# Fitting a nanobody to a DUF493 protein

Our target is a DUF493 domain-containing protein from Flavobacteriales: MLTFLKIYMDMIYICTKVMSLMNSKENPKKFYERFRGQLQTSQEWPGLYMFKFIVKSKSDQVEKLKKLFDKSQKEVSLVNSSKNTFQSLTIKIQMASPDEVIDIYKKVAKIHDVIIL

Our starting binder is this nanobody: EVQLVESGGGLVQPGGSLTLSCAASGSVDSILIAAWYRQAPGKKRELVAGIPLAGNTYYMDSVKGRFTISRDNAKNSVYLQMNSLRAEDTAVYYCAALIETPEGFGPYWGQGTLVTVSS

Folding the sequences together gives this model.
């Protein structure tokens, strides 16, 4: 039986491979071009975009993540894991374009121990 | 009570195809990340494919180009399309996910479905 920690570590690995420039030796420009295309077709722009992150409880990552977003209108919610070890942070915010979303993801990638969903 | 149930396993010849399904039941608000694992007899469990909520997919090297993970959020379901199957793909396949419910979120793991690739 897998434990929560094992699944958490594997989810970090998946997110690293999917959202990181460390995703092998693939050209970073090609990776973001593909991601931009997916974002462009997923919804209308400008539009309300939902960021979702997982972090450890009792860490300062929630506040670090909140600071990456403008002081403009946003909806923030926080849900605890069943054993209160982790938290799911949801930020819904108006985004002008896929490029603006990608810029946020690039900044989040510099914050340690954050799972980008 | 959330449960994950895999289906679609079976016996198939080399070069054949199977589609595995994983359905989440119960009070599911969202499947945050889902993944397929497999474990062959006498081997360690390995991560086969993963799909986060927002789009891009992960595959282990040996299945790239042959396997496709997908999800249907309306049905709370995750799929693994397996093509060009080889004997080395024989294993019990497990669906796993982090699932958000009204009470919080946590990990869930199915009981597995057997895939046998044999001539």

Let's look at where they meet, numbering each chain sequentially rather than by an antibody scheme. The target offers a largely hydrophobic helical face, including I7, M11, I14 and V18, which meets the nanobody's loops and framework. It also offers a strand surface, including K52, I54 and V79, where CDR3 lies.

We make one edit at a time to the best design so far, which we call the template. Nothing here is measured: the structures and the effects on binding are a prediction model's guesses, presumably sensible ones.

## 1. F105L

We begin in CDR3, putting leucine in place of F105. This phenylalanine rests against target I54, V79, N80, S81, F86, Q87 and S88, and its backbone hydrogen-bonds to the backbones of N80 and S82. The mutant is less likely to bind, by the model. No reliable pose emerges, so we can only suppose that leucine covers this broad patch less well.

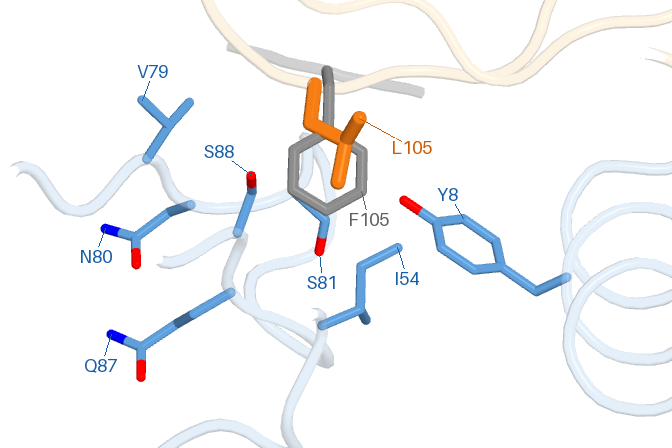
F105L, with the old side chain in gray, the new one in orange, and target residues including I54, V79 and Q87 in blue. Here and below, any dashes link polar atoms that lie close in one sampled model; the description keeps to bonds found in a majority of the models.

## 2. F105D

Now aspartate replaces the same ring, beside target I54 and V79. This edit is expected to hurt. The model cannot place the mutant with confidence, but burying a small, charged group against nonpolar side chains would plausibly be costly.

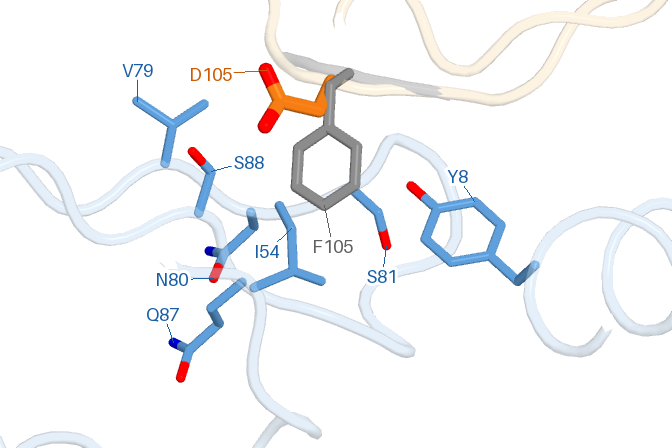
F105D near target I54, V79 and S88.

## 3. F105I

What about isoleucine, hydrophobic and branched close to the backbone, where F105 meets the target's strands? The result is a predicted loss. Its contacts are uncertain, but together with leucine it suggests that hydrophobicity alone cannot replace a large, flat ring.

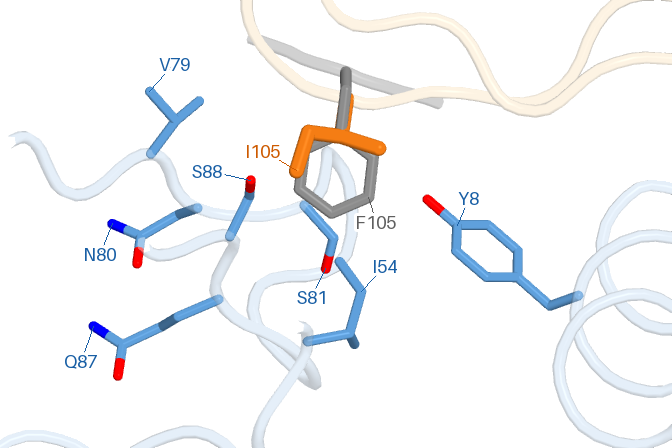
F105I beside target I54, V79 and N80.

## 4. P107L

Further along CDR3, we change P107, which lies against F4 and I7 of the target helix, to leucine. This is predicted to impair binding. We have no dependable pose to inspect. Proline restricts the backbone, so replacing it may loosen the loop as well as add bulk.

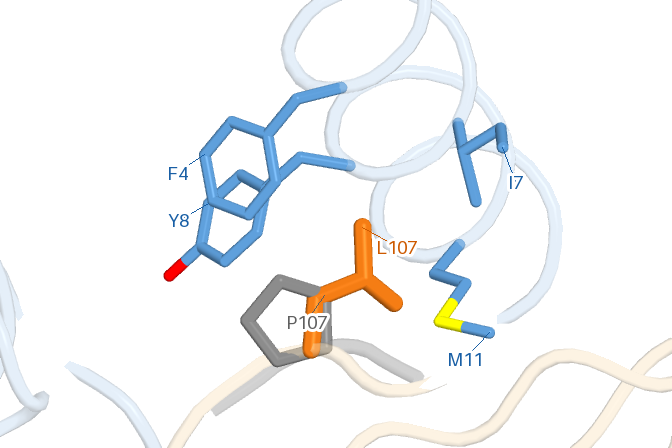
P107L with target F4, I7, Y8 and M11.

## 5. E100T

Binder E100, also in CDR3, forms a salt bridge with target K52 and touches V79. With threonine here, the model finds the nanobody less likely to bind. The new arrangement is unresolved, but a short, neutral side chain cannot make that salt bridge, which is the likely cost.

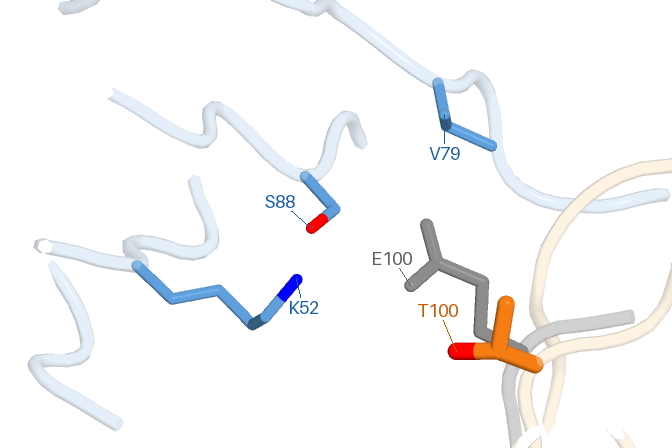
E100T with target K52, V79 and S88.

## 6. I33D

We move to CDR1 and put aspartate at I33, which nestles among target M11, C15 and L117. The predicted loss is large. No trustworthy pose comes back. Presumably a carboxylate would have to shed its water among these nonpolar neighbours, with no opposite charge to compensate.

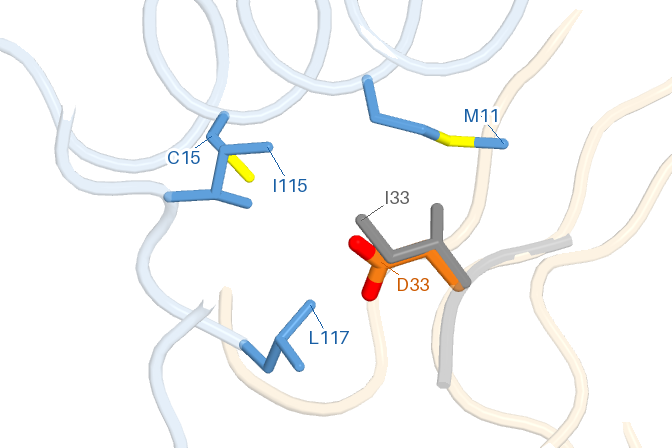
I33D laid onto the template's pose, near target M11, C15 and L117.

## 7. N56L

In CDR2, N56 touches target V18. We exchange it for leucine, similar in size but nonpolar. This edit is predicted to improve binding greatly.

L56 keeps V18 and also reaches target M19, F31 and F35, while its backbone hydrogen-bonds to Q38. The likely explanation is that leucine can bury itself in a hydrophobic patch that an amide suits poorly. This mutant becomes the template.

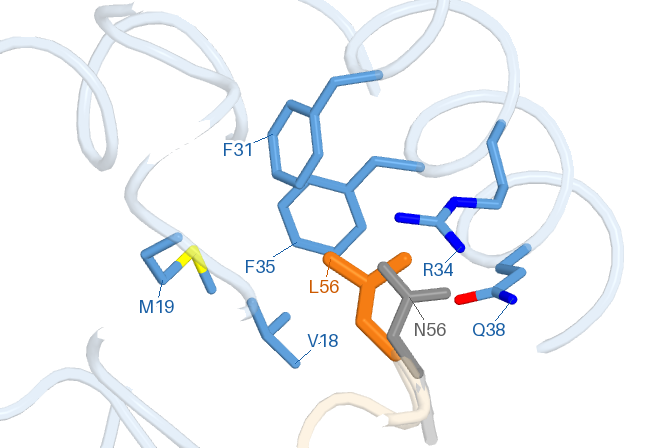
N56L among target V18, M19, F31, F35 and Q38.

## 8. F105M

In the new template, F105 holds its strand contacts and also touches target Y8, with a hydrogen bond from its backbone. We try flexible methionine, and it is expected to hurt.

M105 keeps the backbone pairing but gives up Y8 and the packing against target V79 and N80. Binder Y37 and R45 pick up the target's N-terminus, apparently too little to make up for the missing ring.

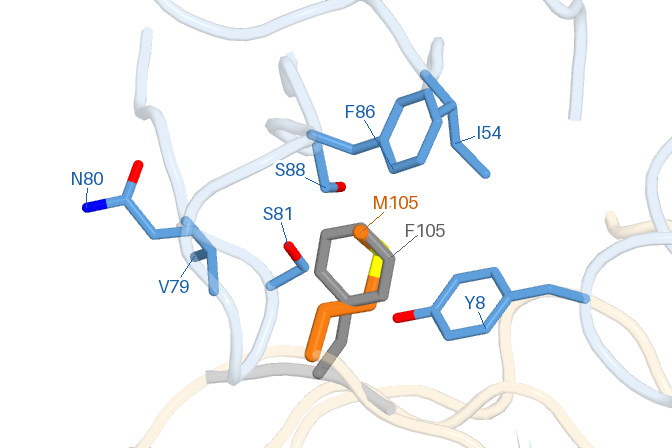
F105M with target Y8, I54, V79 and F86.

## 9. G55N

Back in CDR2, G55 only grazes target Q38. Giving it an asparagine side chain brings a predicted loss. N55 makes no more of Q38, and binder P52 comes away from target I14 and C15, although binder Y37 gains target L2. Perhaps the loop needs glycine's backbone freedom to sit properly.

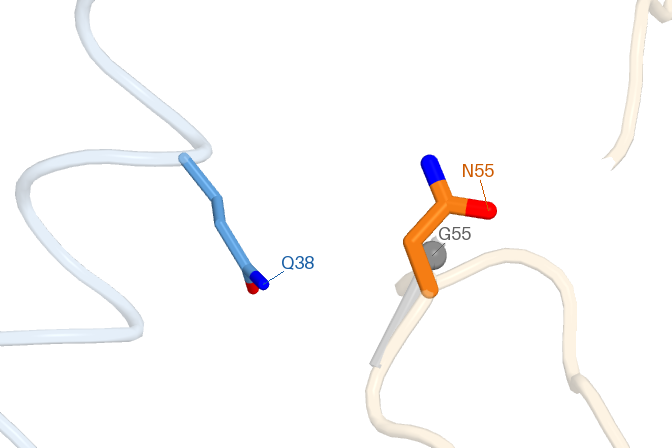
G55N beside target Q38.

## 10. I33M

We return to I33, amid target M11, C15 and L117, and substitute the longer methionine. By the model, this mutant is far less likely to bind.

M33 keeps those neighbours and adds target I14, and the framework gains contact with target L2. But binder P52 loses target I14 and C15, and binder E100 loses a hydrogen bond to target S88. The extra length may be pushing other parts of the interface out of place.

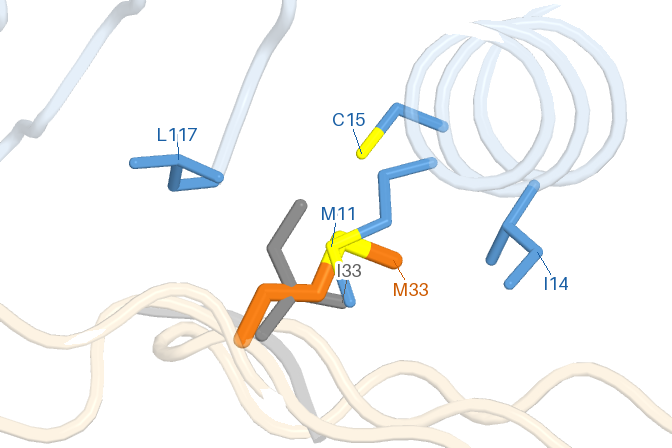
I33M among target M11, I14, C15 and L117.

## 11. G55T

Next, threonine replaces G55, at the fringe of target Q38. The edit is predicted to impair binding. T55 finds target Y105, but binder I33 loses target C15 and binder A54 loses target F35. As with asparagine, a side chain here seems to disturb the surrounding fit.

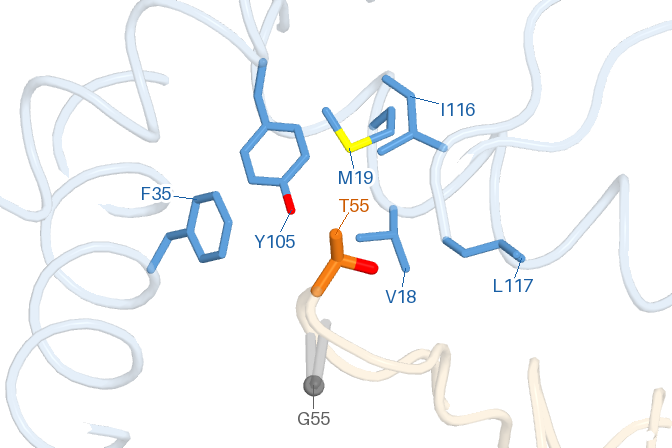
G55T, with the old binder laid onto the new pose, near target F35, Y105 and L117.

## 12. A34V

A34 in CDR1 has only a glancing contact with target M11, and we enlarge it to valine. Predicted binding is essentially unchanged. V34 stays just as peripheral, which probably explains why, and new framework contacts with target M1 and L2 bring no evident benefit. The template keeps alanine.

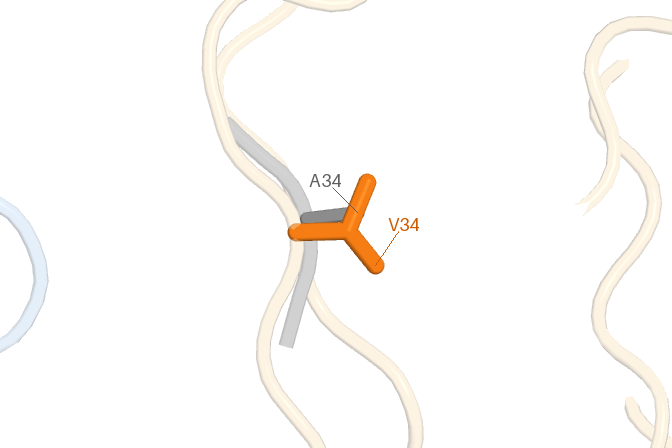
A34V, with no target residue close enough to be drawn.

## 13. P52A

Binder P52, in CDR2, sits against target I14, C15 and L117. Trimming it to alanine is expected to hurt. A52 retains only L117, so the smaller side chain probably leaves a gap against the target helix.

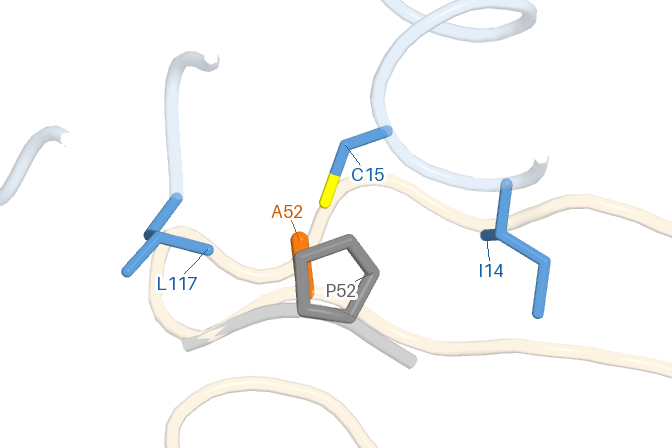
P52A with target I14, C15 and L117.

## 14. P52L

Now we put the larger leucine in place of that proline, facing the same target I14, C15 and L117. Here we get a predicted gain.

L52 keeps C15 and L117 and trades I14 for V18. Binder Y37, R45 and W109 also engage the target's N-terminus, though similar contacts appear in mutants that fare worse. Set beside alanine, this suggests that the space rewards nonpolar bulk. The template is now P52L/N56L.

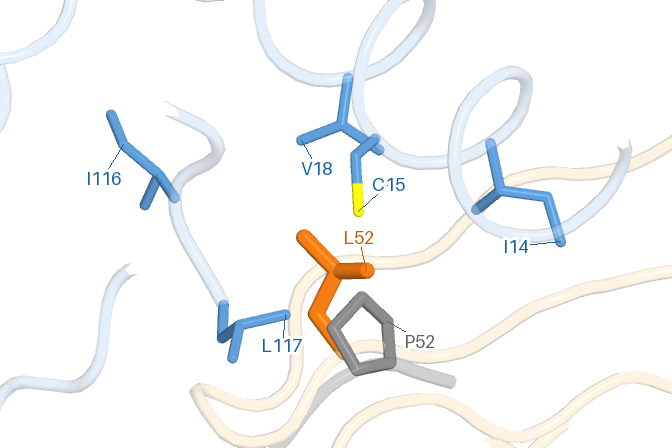
P52L among target I14, C15, V18 and L117.

## 15. P107Y

P107 in CDR3 now lies against target F4, I7 and Y8, and we swap it for tyrosine. That is predicted to impair binding severely.

Y107 keeps I7 and Y8 and reaches M11, but leaves F4, while binder Y37 and R45 lose the target's N-terminus. Taking leucine and tyrosine together, we can infer that a compact, rigid residue fits this part of the helix best.

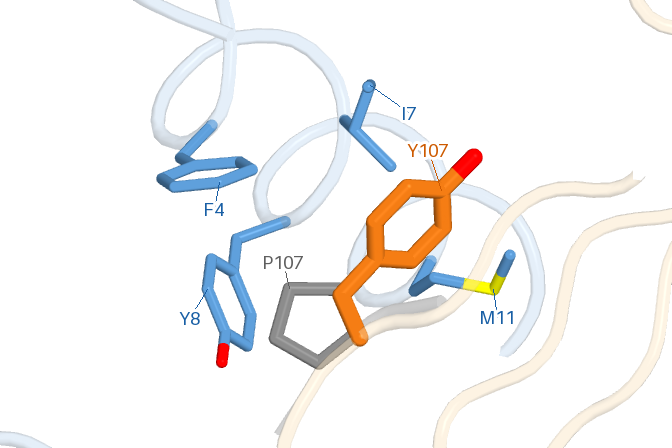
P107Y beside target F4, I7, Y8 and M11.

## 16. T57A

T57 in CDR2 just brushes target V18. Shortening it to alanine is expected neither to help nor to hurt. A57 remains at the margin, so the threonine's hydroxyl probably adds little to the interface. We leave the template as it is.

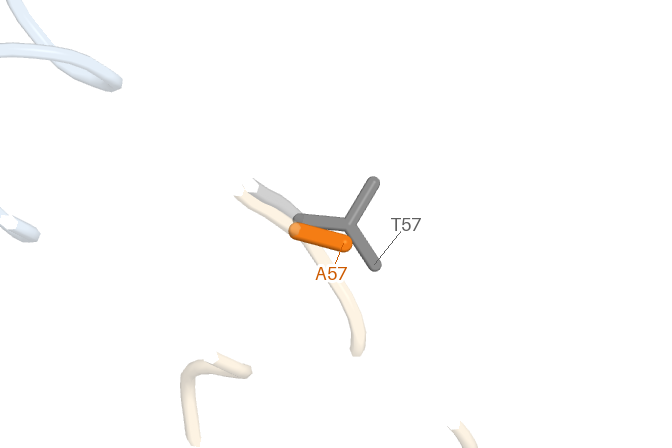
T57A, with no target residue near enough to show.

## 17. E100Y

In the template, E100 pairs with target K52, hydrogen-bonds to S88 and touches V79. We try tyrosine, and the outcome is a large predicted loss.

Y100 leans on V79 and S88 but makes neither polar bond. Binder I33 also loses target C15, and binder A35 loses target M11. Threonine and tyrosine both point to a need for the negative charge, and the bulky ring may additionally shift the binder.

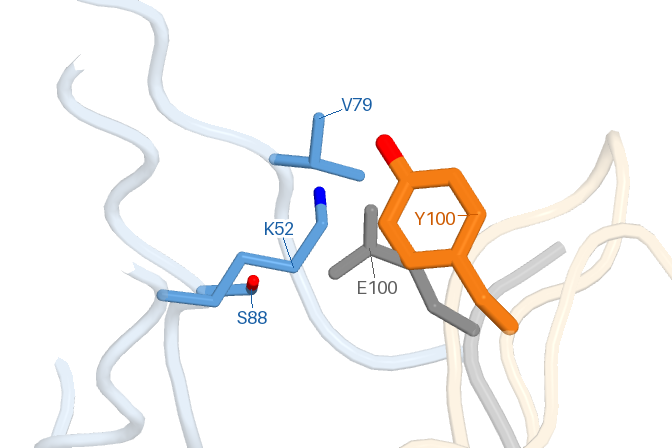
E100Y near target K52, V79 and S88.

## 18. F105M

We try methionine at 105 again, now with L52 in the template. The phenylalanine still spans target Y8 and the strand surface. The mutant is less likely to bind, by the model. M105 touches only target S81, and this time the backbone pairing goes too. The ring may help hold this stretch of CDR3 in register.

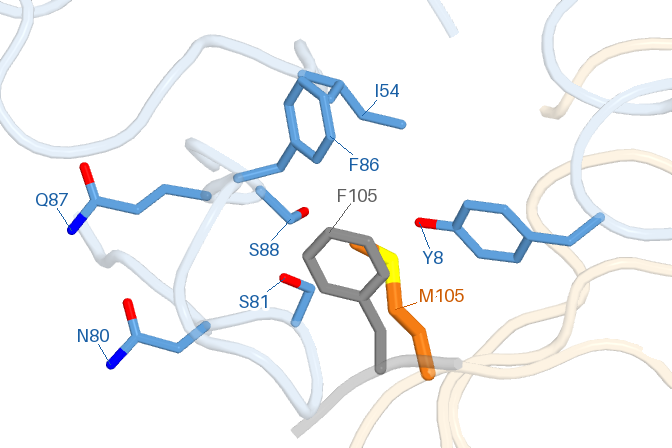
F105M in the P52L/N56L template, near target Y8, I54, N80 and S81.

## 19. I33V

Valine shortens I33 by a single carbon, where CDR1 meets target M11, C15 and L117. This edit is expected to help.

V33 keeps M11 and C15 but releases L117, and binder Y58 loses target Y13, so the contacts alone don't explain the gain. Given aspartate and methionine, one reading is that this tight spot prefers a small nonpolar residue. We carry valine forward.

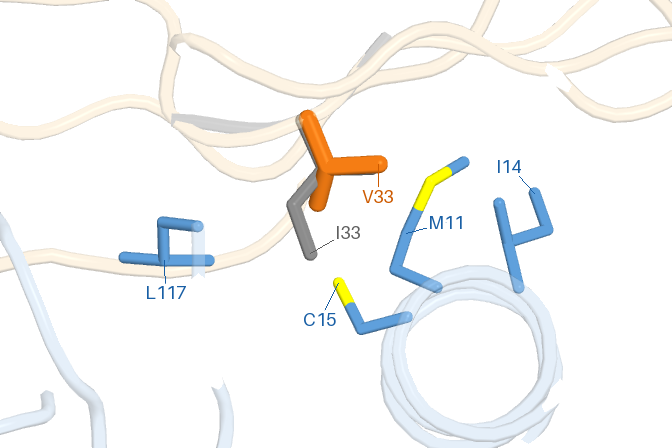
I33V with target M11, I14, C15 and L117.

## What this target wants from a binder

Our best design is I33V/P52L/N56L, which by the model is far more likely to bind than the starting nanobody and has a confidently predicted interface.

Here is its sequence: EVQLVESGGGLVQPGGSLTLSCAASGSVDSILVAAWYRQAPGKKRELVAGILLAGLTYYMDSVKGRFTISRDNAKNSVYLQMNSLRAEDTAVYYCAALIETPEGFGPYWGQGTLVTVSS

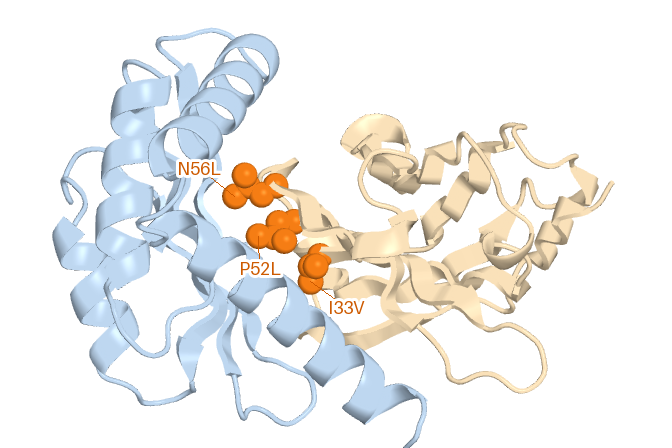
The whole final complex, with the target in pale blue, the binder in pale orange, and the edited V33, L52 and L56 side chains as orange spheres.

On the strand side, the predictions favor keeping CDR3's anchors. Binder F105 spreads an aromatic ring across the patch around target I54 and V79, while its backbone pairs with target N80 and S82. Binder E100 supplies a negative charge for target K52.

On the helical side, they favor nonpolar side chains of the appropriate size. Leucine at binder 56 gives the largest predicted gain, reaching target V18, F31 and F35. Leucine at binder 52 fills the space by target C15, V18 and L117, while binder 33 prefers the smaller valine against target M11 and C15. Proline suits binder 107 and glycine suits 55, possibly because of the loop shapes they allow. The modest edits at peripheral 34 and 57 make little difference.

The predictions argue against charge or extra length at 33, shrinking 52, adding a side chain at 55, enlarging 107, and giving up the acid at 100 or the ring at 105. They favor a binder that covers the target's hydrophobic patches without crowding the contacts it already has.